Designing a nanobody against a HicA family toxin

The target is a bacterial HicA family toxin from a type II toxin-antitoxin system. The site on it spans a helix, neighboring strands and nearby loops, and the binder is a nanobody with loops CDR1, CDR2 and CDR3. Every complex here is a computer model, and every binding outcome is predicted rather than measured.

Target sequence: MRKVEINRDKTYSSSELIKILEADGWQIHKVEGSHHQFKHPTKKGKVTVKHPDKNVPLPTTRAIWKQAGLL

Starting nanobody: ELQLVESGGGLVQAGGSLTVSCAASGSNVRIYNEGWSRQAPGKERELVAEIGLFDTTNYADTVKGRFTISRDNAKNTLYLQMNSLKPEDTAMYYCAALALYKGSKKVQRYWGQGTQVTVSG

The two are predicted to dock like this:
């Protein structure tokens, strides 16, 4: 499918995170306030991103990558 | 209730071009992802093109370089420009959207009724 590249030492905006998730095949599933939850057709689990957020702190960014199976 | 109405299908010669459109209407609904899928007789419906939350586009390998998805948010209309058409592109083309109604938490997929594209030659 699509190959995505991430930098584990970079912080990202929520829109950048969502673009990468969508490129990896994650699809919007639920929205509760600012919390956007994504699911993947072949990967287990879910990924939640607060949007909008101009700069997602590095620990949160890394947690999102780990949940998405990109770390 | 979100309604998706496709138009612009028809008969076209191989090598030709065609634009199909999808008009979206509905109140108290937010649209997230939109896309086009197609289904030829006896085959499963397949994704053709998708446009995401921030205009990121994705295409099936079989249409890359020939088809372009776009949308006009002011008109609530999704487009698929199809160039260099081949007989194997013949199918019913369906508009789809992932959307959320106000007061709901779950995003759901909605489909239009389809528009037929037939490529001769």
């Amino acid at each position: 499918m699509r190959k995505v590249e991430i930098n584990r030492d970079k912080t990202y905006s929520s829109s950048e995170l969502i673009k990468i998730l969508e490129a990896d095949g994650w699809q919007i599933h639920k929205v509760e306030g600012s919390h956007h939850q994504f699911k993947h057709p072949t990967k287990k689990g879910k990924v939640t991103v607060k949007h909008p957020d101009k700069n997602v702190p590095l620990p949160t960014t890394r947690a999102i990558w780990k949940q998405a199976g990109l770390l | 209730e979100l309604q998706l109405v496709e138009s612009g299908g028809g008969l076209v010669q191989a090598g030709g071009s065609l634009t199909v459109s999808c008009a979206a209407s509905g109140s108290n609904v937010r649209i997230y992802n939109e896309g086009w899928s197609r289904q030829a007789p006896g085959k499963e419906r397949e994704l053709v093109a998708e446009i995401g939350l921030f205009d990121t586009t994705n295409y099936a390998d079989t249409v890359k370089g020939r088809f372009t998805i776009s949308r006009d948010n002011a008109k609530n209309t999704l487009y698929l420009q199809m160039n260099s058409l081949k007989p194997e592109d013949t199918a019913m083309y369906y508009c789809a959207a992932l959307a959320l109604y106000k007061g709901s938490k779950k995003v759901q997929r909605y489909w239009g009724q389809g528009t037929q594209v037939t490529v001769s030659g």

Numbering is sequential along each chain, not by an antibody scheme. Each candidate mutates the working design, the best nanobody so far. Mutated residues always belong to the binder, and their contact partners to the target.

What happens with aspartate in place of Phe54 and methionine in place of Leu100? In CDR2, Phe54 rests against target Ser15, Ile18, Lys19 and His51; in CDR3, Leu100 meets target Val31.

Prediction: Computed binding goes down sharply, and no reliable pose emerges. A small charged group probably cannot replace the ring's packing, though either mutation could contribute.

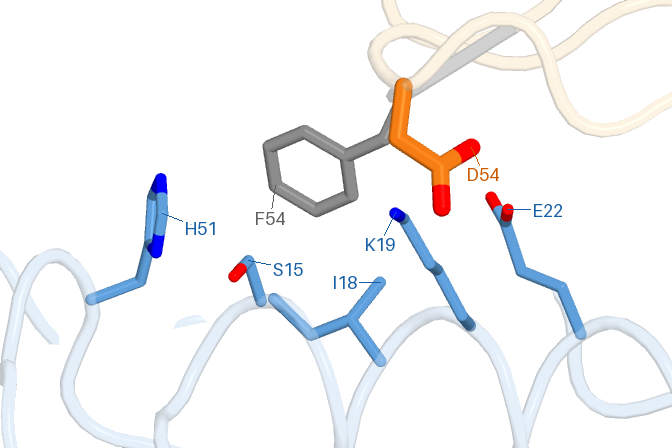
Aspartate (orange) in place of Phe54 (gray), overlaid on the earlier pose, with target Ile18, Lys19 and Glu22 (blue). Here and below, any dashes link polar atoms that lie close in one sampled model; the text counts only contacts that most of the models share.

How does tyrosine fare in place of Asn33, a CDR1 residue that hydrogen-bonds to target Glu22?

Prediction: It is disfavored by the calculation, and the binder's placement is uncertain. The ring may be too bulky for the amide's space.

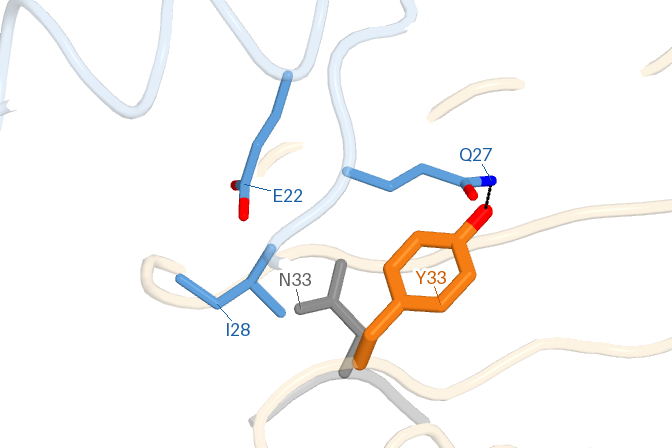
Tyrosine in place of Asn33, with target Glu22, Gln27 and Ile28.

What about arginine in place of Tyr32, which lies in CDR1 against target Ile28 and Val31?

Prediction: Predicted binding is weaker, with no dependable pose. These nonpolar partners plausibly suit an aromatic ring better than a flexible, charged chain.

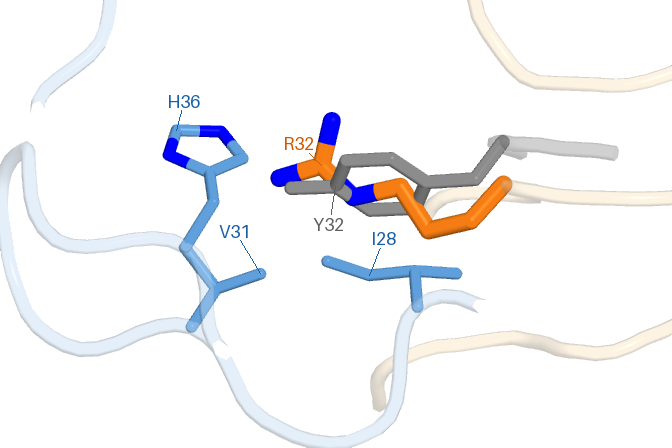
Arginine in place of Tyr32, with target Ile28, Val31 and His36.

What follows from arginine in place of Gly52, tyrosine in place of Lys105 and aspartate in place of Val107? Gly52 in CDR2 grazes target Glu22. In CDR3, Lys105 forms a salt bridge with target Glu32, Val107 contacts Ile28 and His29, and their backbones hydrogen-bond to those of target Val31 and His29, respectively.

Prediction: The calculation strongly disfavors this candidate and cannot place it reliably. A charge beside target Ile28 may disrupt the strand pairing, but no mutation is isolated.

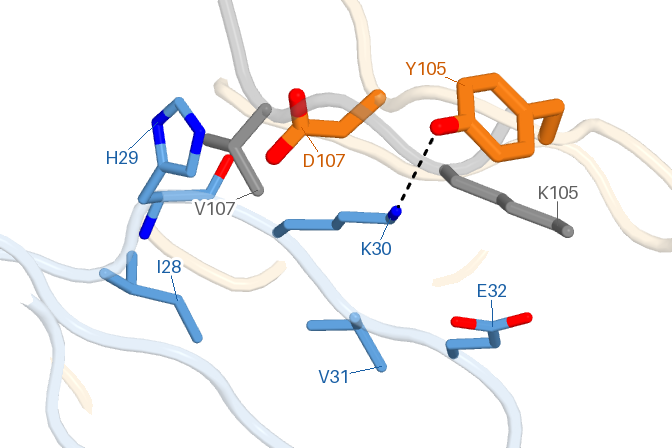
Aspartate in place of Val107 and tyrosine in place of Lys105, with target Ile28 through Glu32.

How does the binder respond to tryptophan in place of Tyr32, leucine in place of Asn33 and histidine in place of Gly52? Tyr32 contacts target Ile28 and Val31, while Asn33 bonds to Glu22 and Gly52 brushes it.

Prediction: Predicted binding is much weaker, and the pose is unresolved. The larger side chains may together crowd the interface.

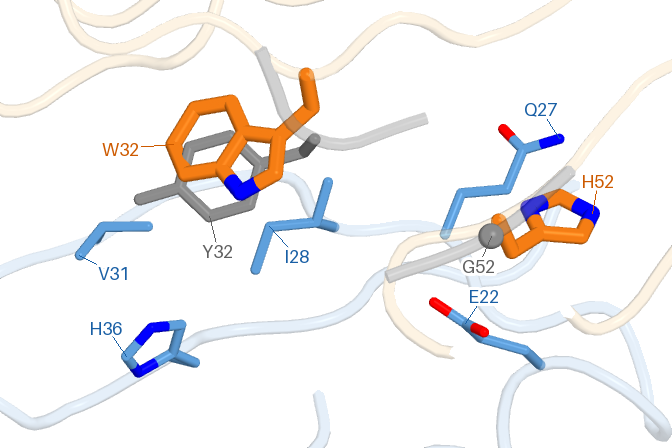
Tryptophan in place of Tyr32 and histidine in place of Gly52, with target Glu22, Ile28 and Val31.

What comes of tyrosine in place of Gly52, which skims target Glu22, and threonine in place of Phe54, which covers the target helix and His51?

Prediction: Computed binding is about level, so the working design stays. Tyr52 leans on target Glu22, while Thr54 hydrogen-bonds to it and keeps Ile18 and Lys19. These gains may offset the lost Ser15 and His51 contacts.

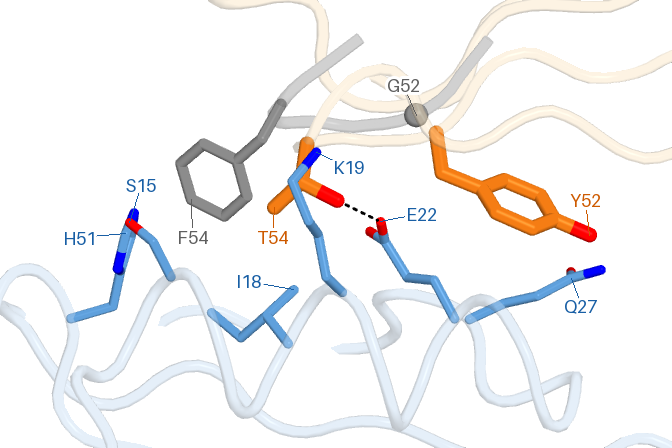
Threonine in place of Phe54 and tyrosine in place of Gly52, with target Ile18, Lys19 and Glu22.

What if the only mutation is asparagine in place of Phe54, the ring against target Ser15, Ile18, Lys19 and His51?

Prediction: Computed binding goes down steeply, without a trustworthy pose. The position probably needs some nonpolar packing, which threonine's methyl group can offer more readily than an amide.

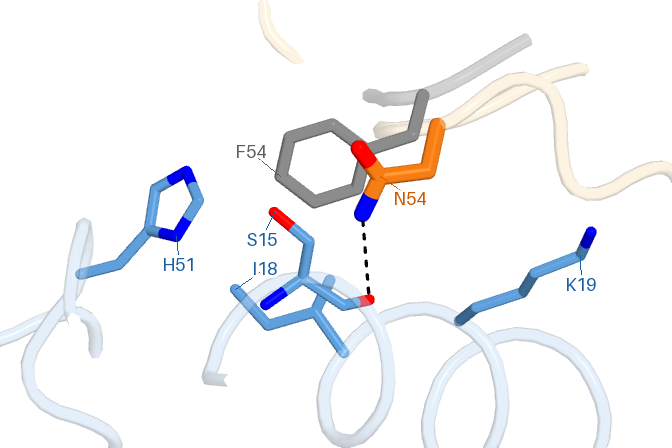
Asparagine in place of Phe54, with target Ser15, Ile18, Lys19 and His51.

What results from methionine in place of Phe54, on that same patch, and threonine in place of Lys105, the salt-bridge partner of target Glu32?

Prediction: Predicted binding is stronger, and this becomes the working design. Met54 keeps the ring's partners and adds a backbone hydrogen bond to target Glu22. Thr105 gives up the salt bridge but still touches Glu32 and pairs with Val31. Binder Thr56 now bonds to target Glu22 as binder Asn33 lets go, and binder Glu50 bonds to target Gln27. Flexible methionine may help CDR2 settle, though neither mutation can be credited alone.

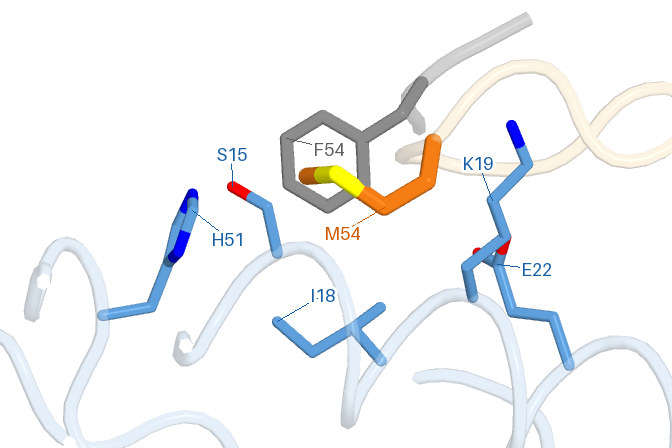
Methionine in place of Phe54, with target Ile18, Lys19, Glu22 and His51.

What is the effect of phenylalanine in place of Tyr32, methionine in place of Glu34 and glutamate in place of Lys106? Tyr32 meets target Ile28 and Val31, Glu34 in CDR1 has no lasting contact, and Lys106 in CDR3 only brushes target His29 and Lys30.

Prediction: The calculation favors this candidate, and all three mutations carry forward. Phe32 keeps the packing, and Glu106 forms a salt bridge with target Lys30, plausibly turning repulsion into attraction. Met34 makes no steady contact, so its contribution is unclear.

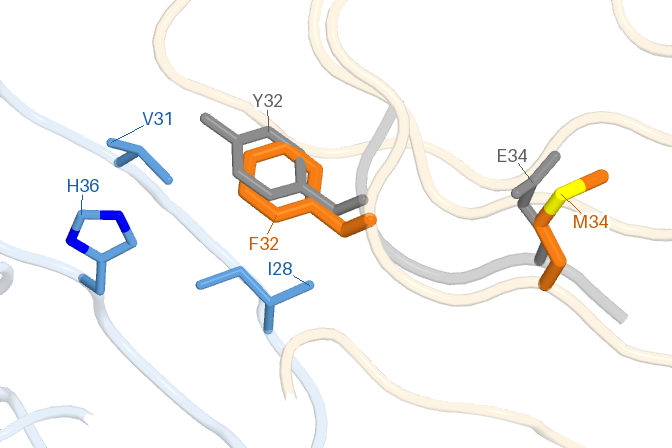
Phenylalanine in place of Tyr32 and methionine in place of Glu34, with target Ile28, Val31 and His36.

How about tryptophan in place of Leu53, a CDR2 residue that touches target Ile18 and bonds through its backbone to Glu22?

Prediction: Computed binding goes up, and Trp53 joins the working design. It keeps those contacts and reaches target His36, Phe38 and His51. Its broad ring probably fills this aromatic patch well enough to outweigh lost contacts between binder Phe32, Met54 and Asn58 and target Val31, His51 and Glu22, respectively.

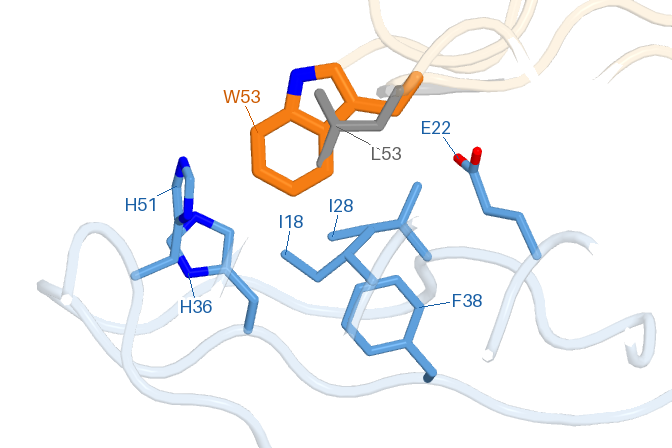
Tryptophan in place of Leu53, with target Ile18, His36, Phe38 and His51.

What happens with asparagine in place of Val107, which lies against target Ile28 and His29 and pairs with the His29 backbone?

Prediction: Predicted binding is far weaker. The pose changes, and Asn107 has no stable target contact. Valine, nonpolar and well suited to strands, likely anchors this stretch of CDR3.

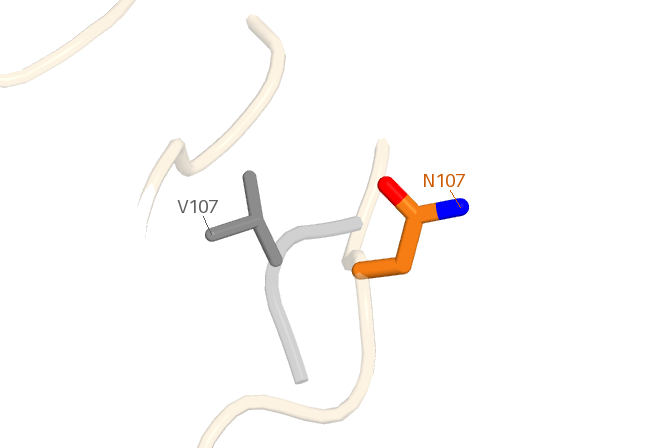
Asparagine in place of Val107, with the old binder overlaid on the new pose.

What follows from leucine in place of Thr56, arginine in place of Asn58 and isoleucine in place of Thr105? In CDR2, Thr56 hydrogen-bonds to target Lys19 and Glu22, and Asn58 to Arg2. Thr105 contacts target Lys30, Val31 and Glu32.

Prediction: This candidate is heavily disfavored by the calculation, leaving the pose in doubt. Losing the Thr56 hydroxyl and bringing positive charge near target Arg2 are both possible causes.

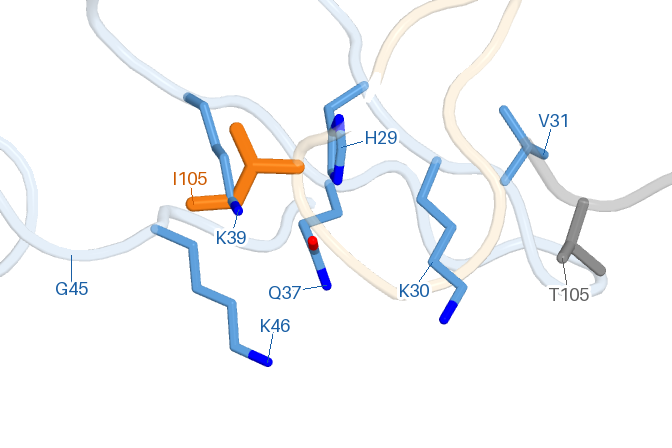
Isoleucine in place of Thr105, overlaid on the earlier pose, with target His29, Lys30 and Val31.

What comes of tryptophan in place of Asn58, which bonds to target Arg2, and glutamine in place of Glu106, the salt-bridge partner of target Lys30?

Prediction: Computed binding hardly moves, and neither mutation is kept. Trp58 rests against Arg2, and Gln106 hydrogen-bonds to target His29, apparently a roughly even trade.

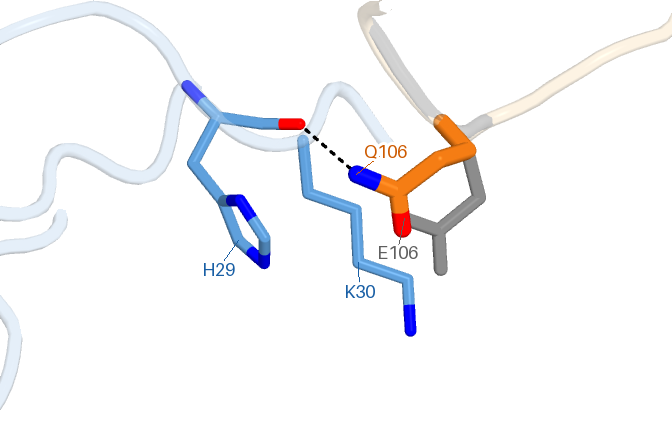
Glutamine in place of Glu106, with target His29 and Lys30.

How do isoleucine in place of Met54 and lysine in place of Thr105 fare? Met54 lies along target Ser15, Ile18 and Lys19, and Thr105 against Lys30 and Glu32.

Prediction: Computed binding goes down a long way. The Glu32 salt bridge returns, but contacts with Ser15 and Lys30 disappear, as does binder Thr56's bond to target Glu22. Isoleucine branches near the backbone and may fit the helix less well.

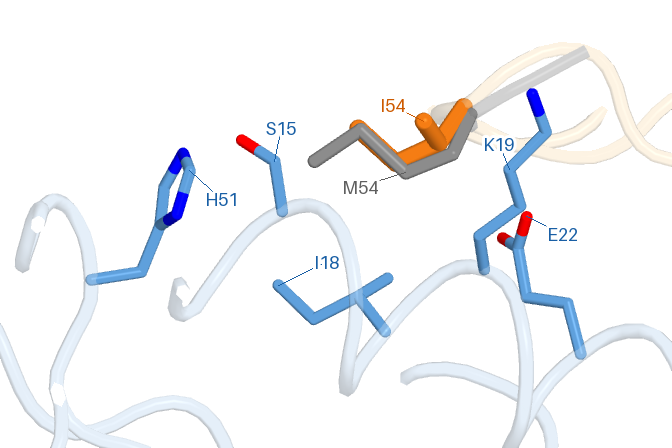
Isoleucine in place of Met54, with target Ser15, Ile18, Lys19 and Glu22.

What about leucine in place of Trp53, which covers the target's aromatic patch, with isoleucine in place of Met54, which lies along its helix?

Prediction: Predicted binding is much weaker. Leu53 misses target His36, Phe38 and His51, while Ile54 loses Lys19 and the backbone bond to Glu22. Thinner CDR2 packing probably explains the drop, although binder Phe32 regains target Val31.

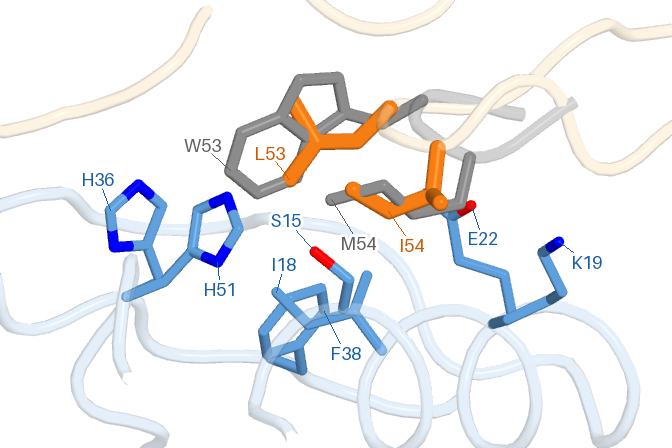
Leucine in place of Trp53 and isoleucine in place of Met54, with target Ile18, His36, Phe38 and His51.

What results from glutamate in place of Met54, on the target helix, and tyrosine in place of Glu106, which pairs with target Lys30?

Prediction: The calculation strongly disfavors the pair and finds no convincing pose. Glu54 may repel target Glu22, and tyrosine cannot form the salt bridge.

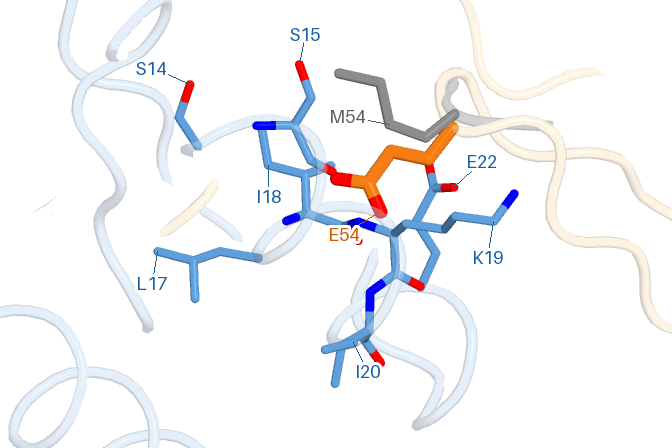
Glutamate in place of Met54, overlaid on the earlier pose, with target Ile18, Lys19 and Glu22.

What is the effect of leucine in place of Met54, lysine in place of Thr105 and lysine in place of Gln108? Met54 contacts the target helix and Thr105 its strand, while Gln108 in CDR3 has no steady partner.

Prediction: Computed binding goes down. Leu54 keeps methionine's contacts, Lys105 pairs with target Glu32, Lys108 stays unengaged, and binder Arg109 gains a bond to target Gln27. Binder Glu106 loses its salt bridge with target Lys30, which may account for some of the decline.

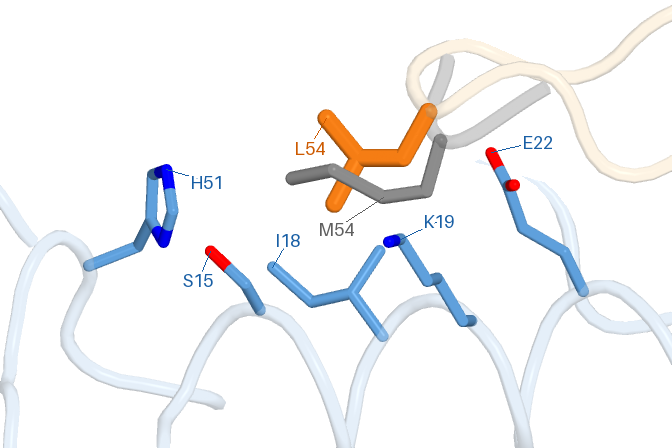
Leucine in place of Met54, with target Ser15, Ile18, Lys19 and Glu22.

The best design overall carries Phe32, Met34, Trp53, Met54, Thr105 and Glu106. Its predicted binding is far stronger than the starting nanobody's, and its interface is modeled with confidence.

Final sequence: ELQLVESGGGLVQAGGSLTVSCAASGSNVRIFNMGWSRQAPGKERELVAEIGWMDTTNYADTVKGRFTISRDNAKNTLYLQMNSLKPEDTAMYYCAALALYKGSTEVQRYWGQGTQVTVSG

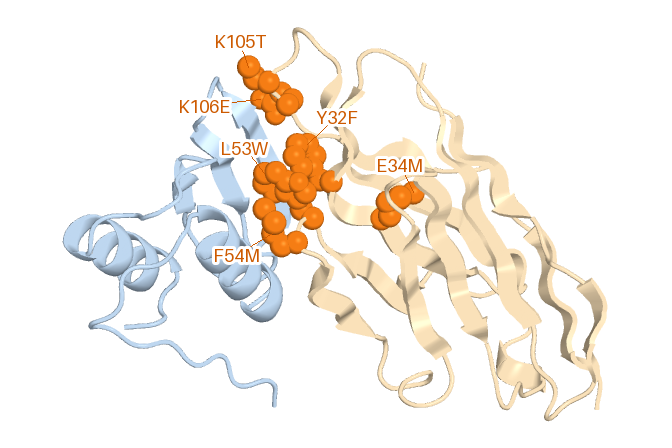
The final complex, with the target pale blue, the binder pale orange and the mutated side chains as orange spheres.

The predictions favor a binder that grips the target helix with CDR2 and pairs with its strand through CDR3. In CDR2, they favor a broad aromatic ring at 53 against target His36, Phe38 and His51, and a flexible nonpolar chain at 54 along Ser15, Ile18 and Lys19. A small hydrogen-bonding residue at 56 appears to help the loop's backbone hold target Glu22.

In CDR3, the favored combination is threonine at 105 and nonpolar valine at 107, paired with the backbones of target Val31 and His29, around an acidic or hydrogen-bonding side chain at 106. An aromatic ring at binder position 32 covers target Ile28. The predictions argue against asparagine at 54 or 107, arginine at 32 and tyrosine at 33. Acidic residues at 54 or 107 and isoleucine at 54 also look unfavorable, though they appear only alongside other mutations.